An antibody Fv against a Sel1 repeat protein

The binder covered a largely helical surface of a Sel1 repeat family protein from Plectus sambesii, where exposed hydrophobic side chains lay beside polar and charged ones. All structures and outcomes here were computed, and none was measured.

Target: MYGMGKGVPQSDEEAVKWSRKAAEQGYAEAQFIMGMMYQEGKGVPQSDEEAVKWYKKAAGQGLAEAQANLGVMYQNGQGVPRSDEEAVKWYKKAAGQGLAEAQAYLALINMEKPGDQ

Starting design: VH: QVHLVQSGSELKKPGASVKVSCKASGYSITNLLFKWVRQAPGQGLEWMGWINLKYSLIAYAQGFTGRFVFSLDTSVDTAFLEISSLKTEDTGIYYCATSYRVSDSSSGSTSKTVEVWGRGTLVTVSS VL: QSVLTQPPSASGTPGQSVNISCSGSSSIIRSLRIYWYQQLPGTAPKLLIYRNGERPSGVPDRFSGSKSDTSASLAISGLRSEDEADYYCATIEYFKLRELFGGGTKLTVL

Numbering runs sequentially along each chain. Binder residues are labelled VH or VL, and all others belong to the target.

Candidate 1. The swap VL L97Y altered a CDR-L3 leucine that lay against target A104 and Y105. It was predicted to impair binding severely. No reliable pose emerged, possibly because the site had too little room for a ring.

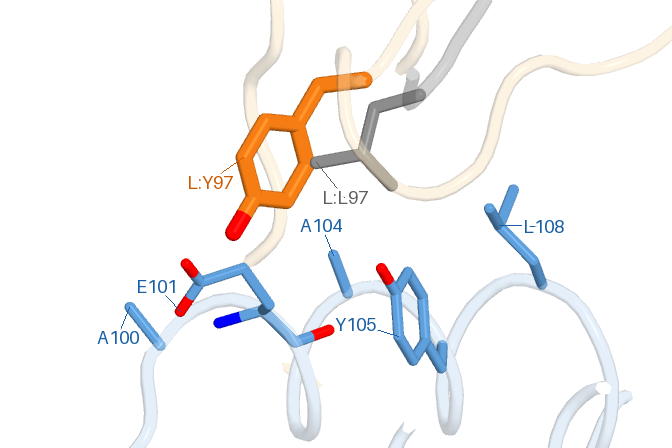
VL L97Y near target A104, Y105 and L108, with the old side chain gray, the new one orange and target residues blue. Here and below, any dashes link polar atoms that lie close in one sampled model; only those that persist from model to model count as bonds in the text.

Candidate 2. VL L97H replaced the same leucine, while VH Y100R removed a CDR-H3 tyrosine resting on target P114. The pair scored far below the running best, still the starting design. The model could not place the binder with confidence. Both swaps made a contact residue more polar, and either could have been responsible.

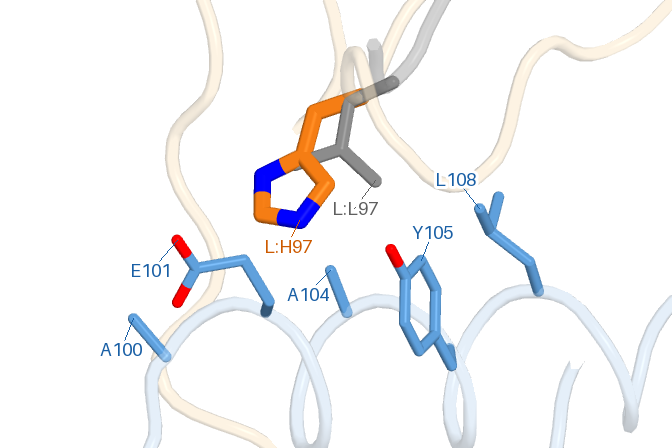
VL L97H near target A104, Y105 and L108.

Candidate 3. Two swaps fell in CDR-H3: VH S99R, where serine grazed target M111, and VH T113N, where threonine made no lasting contact. The modelled interface improved, and both were carried forward. The arginine lay against M111, probably using its long aliphatic stem, and the asparagine brushed M111, E112 and P114. The binder also shifted, giving up its packing on P114 while VL Y94 gained hydrogen bonds to the backbone of L108 and I109. Neither swap could be credited alone.

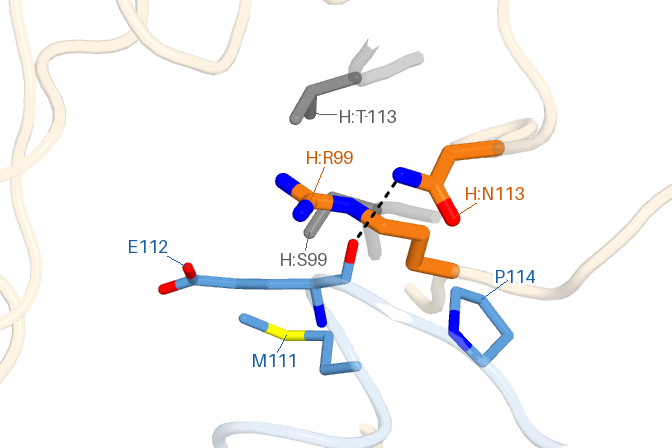
VH S99R and VH T113N near target M111, E112 and P114.

Candidate 4. VL L97F put phenylalanine in place of the leucine beside target A104 and Y105. This was expected to hurt badly, and it left no dependable pose. Since phenylalanine lacks tyrosine's hydroxyl, ring shape or bulk seemed a likelier problem than polarity.

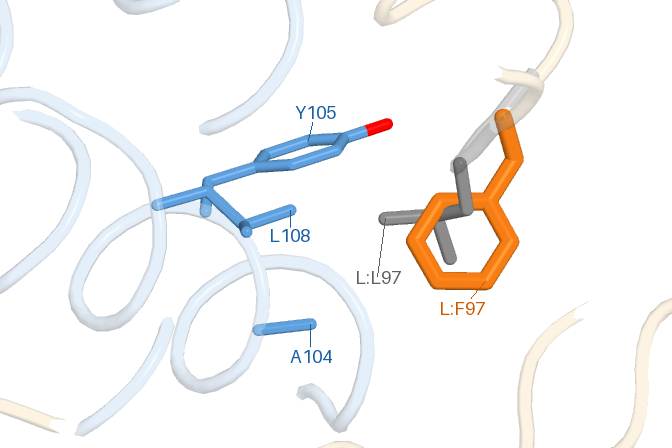
VL L97F near target A104, Y105 and L108.

Candidate 5. VL Y94F and VL F95G changed neighbors in CDR-L3. The tyrosine had touched target V72, Q75, Y105, L108 and I109, hydrogen bonding to the backbone of the last two, and the phenylalanine had covered Q39, N69, V72 and M73. The modelled interface deteriorated sharply. In a shifted pose, VL F94 retained some packing but lost the bonds to L108 and I109, and the glycine only skimmed Y105. Losing the hydroxyl, the neighboring ring or both could explain the result.

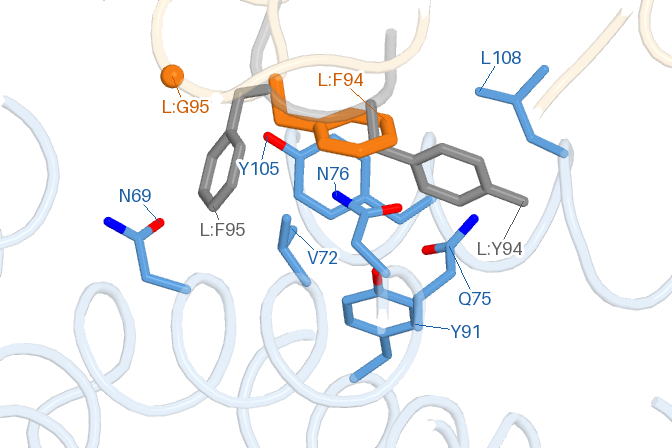
VL Y94F and VL F95G near target N69, V72, Q75, Y105 and L108.

Candidate 6. VL F95G, removing the ring over target V72 and M73, was paired with VH N113Y, at a position lightly touching M111, E112 and P114. The candidate scored well below the running best. The new tyrosine found no stable partner, the glycine left the ring's patch uncovered, and VL Y94 lost contact with V72. The missing ring was a plausible cause, though it was not tested alone.

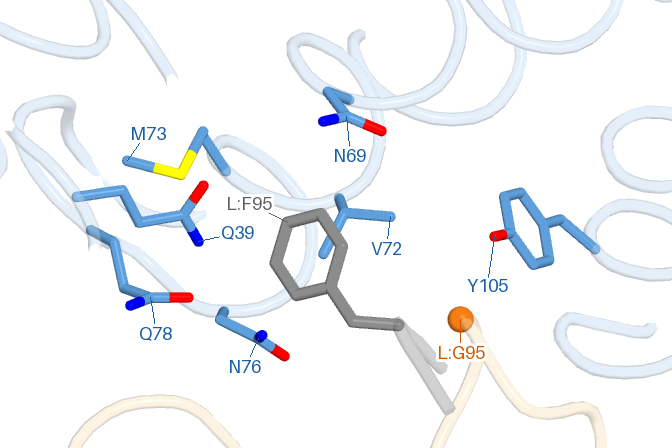
VL F95G near target Q39, N69, V72 and M73.

Candidate 7. VL Y35H replaced a CDR-L1 tyrosine hydrogen bonded to target E112, and VL Y94G removed the side chain lying across V72, Q75, Y105, L108 and I109. A large loss of binding was predicted. The shorter histidine made no steady contact, and the glycine kept only a backbone hydrogen bond to Y105. The pose moved and VH regained packing on P114, apparently too little to offset the two tyrosines.

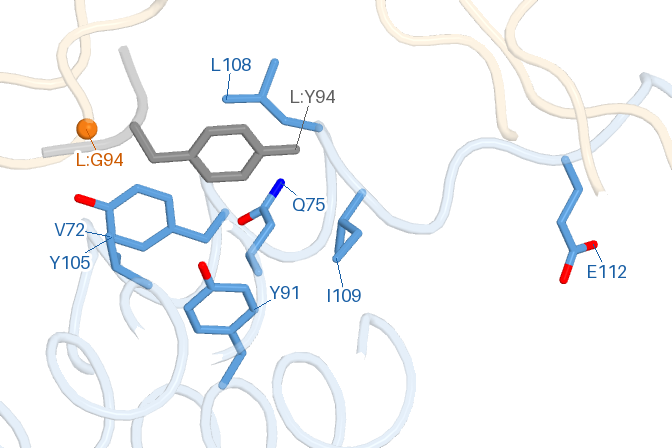
VL Y94G near target V72, Q75, Y105, L108 and I109.

Candidate 8. VL I92F enlarged a CDR-L3 residue that made only glancing contact with target L108, M111 and E112. It was expected to hurt greatly, and no trustworthy pose was found. Such light contacts did not explain the effect, although isoleucine's branched shape may have supported the loop.

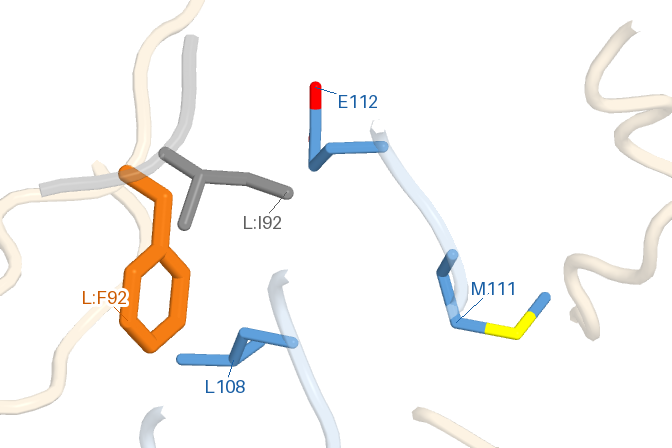
VL I92F near target L108, M111 and E112.

Candidate 9. VL I92L moved the branch point of that isoleucine, and VL F95H put a smaller, polar ring in place of the one covering target V72 and M73. Together they scored far below the running best, with the binder's placement uncertain. Altered loop packing or histidine's poorer match to a hydrophobic patch might have been the cause.

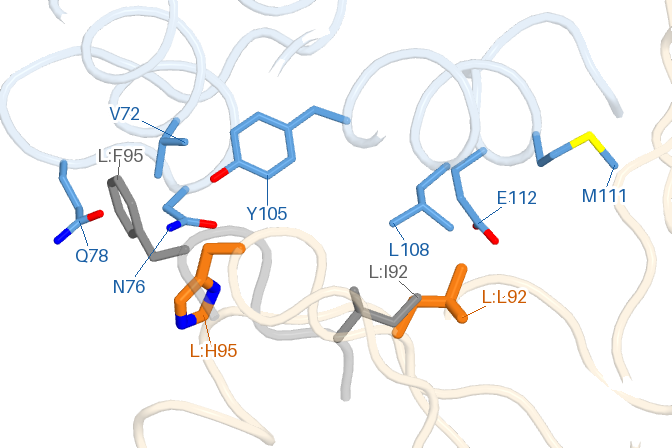
VL I92L and VL F95H near target V72, Y105, L108 and M111.

Candidate 10. VH W50I exchanged the CDR-H2 tryptophan that pressed on target L108. The modelled interface deteriorated so far that no credible pose remained. Isoleucine is also hydrophobic, which suggested that the broad indole ring mattered, either to cover L108 or to brace the binding site.

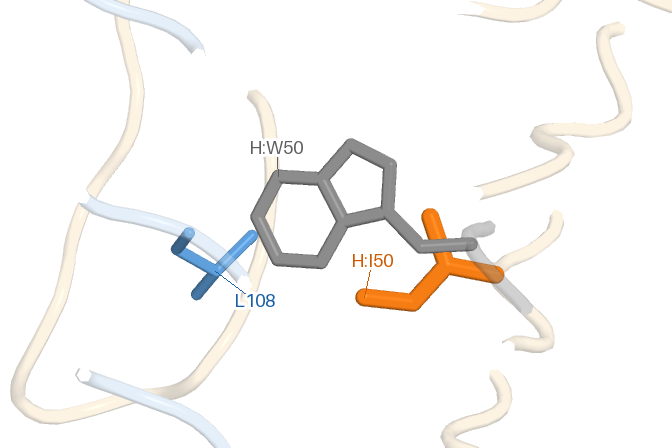
VH W50I near target L108.

Candidate 11. VH S56P changed a CDR-H2 serine with no regular target contact, and VL S31Y changed a CDR-L1 serine lying against target Q78. The pair was predicted to improve binding and joined the running best. Proline met Q103, while tyrosine packed against N76 and Q78, hydrogen bonded to D48 and used its backbone to bond with R82. Elsewhere, VH L57 reached L108 and VH R99 bonded to the M111 backbone. The tyrosine's reach and a stiffer CDR-H2 could each have contributed.

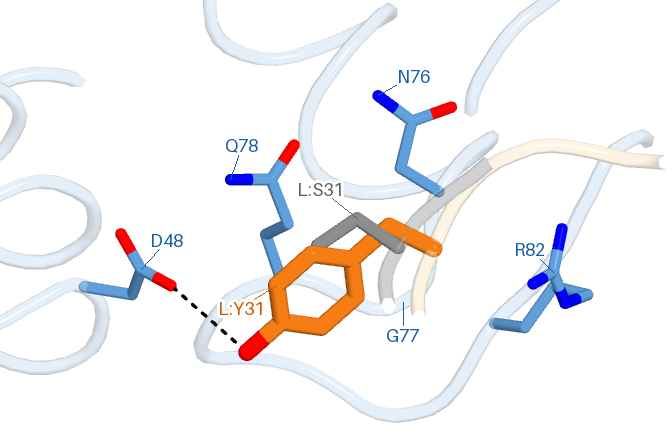
VL S31Y near target D48, N76, Q78 and R82.

Candidate 12. VH P56L replaced the proline on target Q103, and VH S111A removed a CDR-H3 hydroxyl at a position just touching G115. These swaps were expected to hurt. Leucine only grazed Q103, and alanine brushed P114 and G115. VH L57 lost its packing on A107 and L108, hinting that proline had helped position its neighbor, and VH R99 lost its bond to M111.

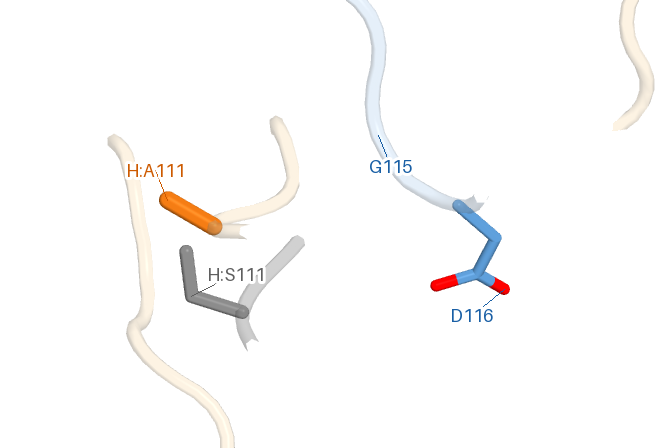
VH S111A near target G115 and D116.

Candidate 13. VH L33V shortened a CDR-H1 side chain in contact with target A107 and M111. It scored above the running best and was kept. Valine touched the same residues, so the contacts offered no explanation, though a more compact side chain may have fitted the helix more easily.

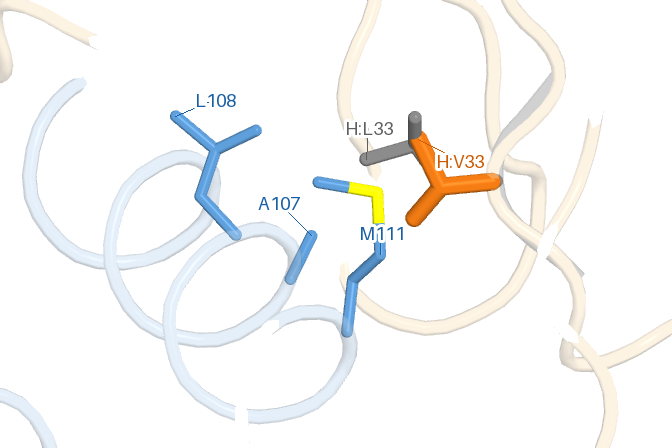
VH L33V near target A107, L108 and M111.

Candidate 14. VH P56I replaced the proline against target Q103, while VL Y35R replaced the tyrosine that packed against and hydrogen bonded to E112. The modelled interface deteriorated. Neither new residue held a contact, even though arginine might in principle pair with glutamate. VH Y55 also lost packing on N110, and VH L57 on A107, again consistent with proline organizing CDR-H2.

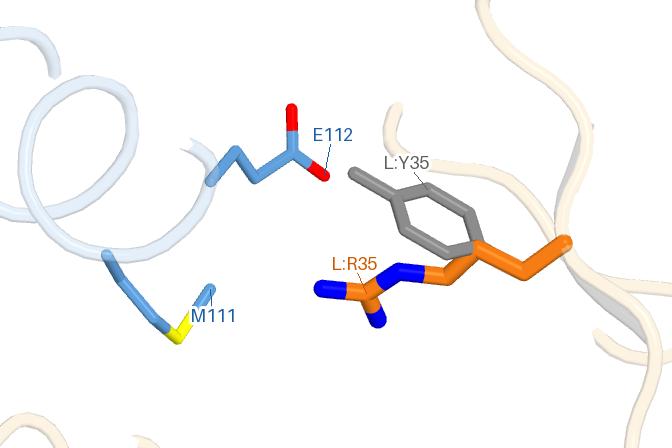
VL Y35R near target M111 and E112.

Candidate 15. VH Y55M removed a CDR-H2 ring that spanned target Q103, L106, A107 and N110 and hydrogen bonded to N110. VL Y31I removed another that lay on G77 and Q78 and bonded to D48. The combination was predicted to impair binding strongly. Methionine kept only L106 and A107, while isoleucine packed on N76 and Q78 and kept the backbone bond to R82. Neither could replace a tyrosine hydroxyl, so hydrophobic contact alone appeared insufficient at one or both sites.

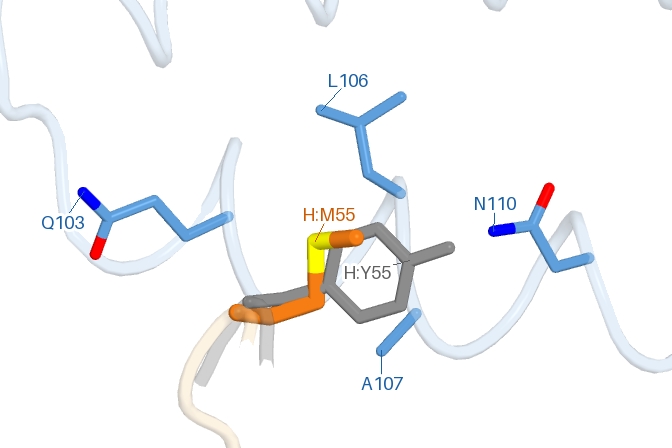
VH Y55M near target Q103, L106, A107 and N110.

Candidate 16. VH T110Q lengthened a CDR-H3 residue that skimmed target G115, D116 and Q117. It scored about level with the running best and was not adopted. Glutamine made no persistent contact, suggesting that this peripheral side chain contributed little.

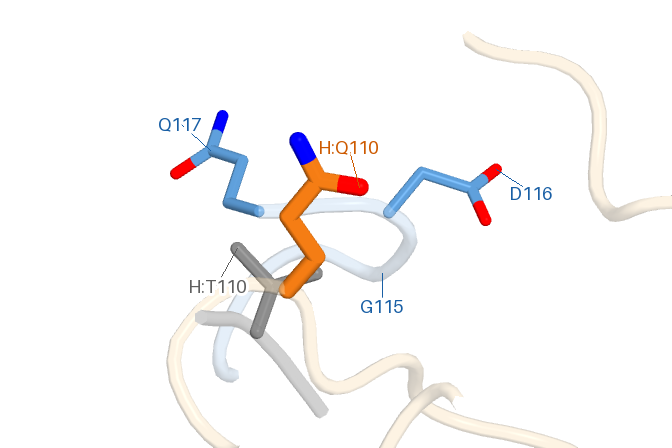
VH T110Q near target G115, D116 and Q117.

The best design overall was candidate 13, carrying VH L33V, S56P, S99R and T113N with VL S31Y. It scored far above the start, and its interface was predicted with confidence.

Final design: VH: QVHLVQSGSELKKPGASVKVSCKASGYSITNLVFKWVRQAPGQGLEWMGWINLKYPLIAYAQGFTGRFVFSLDTSVDTAFLEISSLKTEDTGIYYCATRYRVSDSSSGSTSKNVEVWGRGTLVTVSS VL: QSVLTQPPSASGTPGQSVNISCSGSSSIIRYLRIYWYQQLPGTAPKLLIYRNGERPSGVPDRFSGSKSDTSASLAISGLRSEDEADYYCATIEYFKLRELFGGGTKLTVL

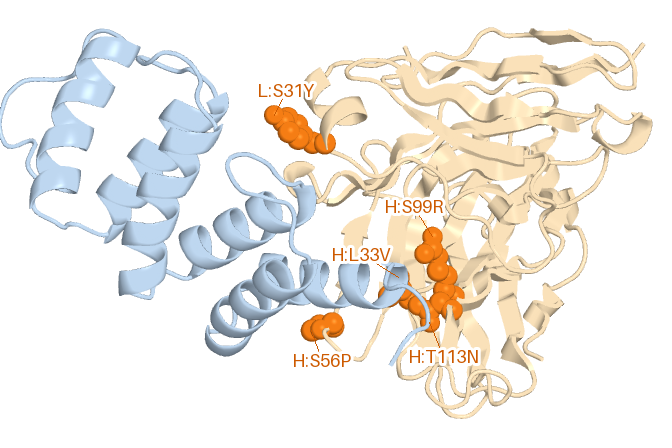
The final complex, with the target pale blue, the binder pale orange and side chains that differ from the start as orange spheres.

The predictions favored close-fitting cover for the target helix from Q103 to E112. That meant leucine at VL 97 against A104 and Y105, tryptophan at VH 50 on L108, compact valine at VH 33 beside A107 and M111, and isoleucine at VL 92. Aromatic rings at VL 92 or 97, and isoleucine at VH 50, were strongly disfavored even as single swaps.

Evidence for the other positions came from paired swaps and was less certain. The predictions favored tyrosines wherever a ring could both pack and hydrogen bond: VL 94 between Q75 and I109, VL 31 toward D48, VL 35 at E112 and VH 55 at N110. They also favored phenylalanine at VL 95 over V72 and M73, proline at VH 56 by Q103, and arginine at VH 99 with asparagine at VH 113 around M111. VL R33 and VL R51 formed salt bridges with D84, but were never varied. On these predictions, a binder should preserve the snug hydrophobic fit and avoid stripping the rings and hydroxyls around it.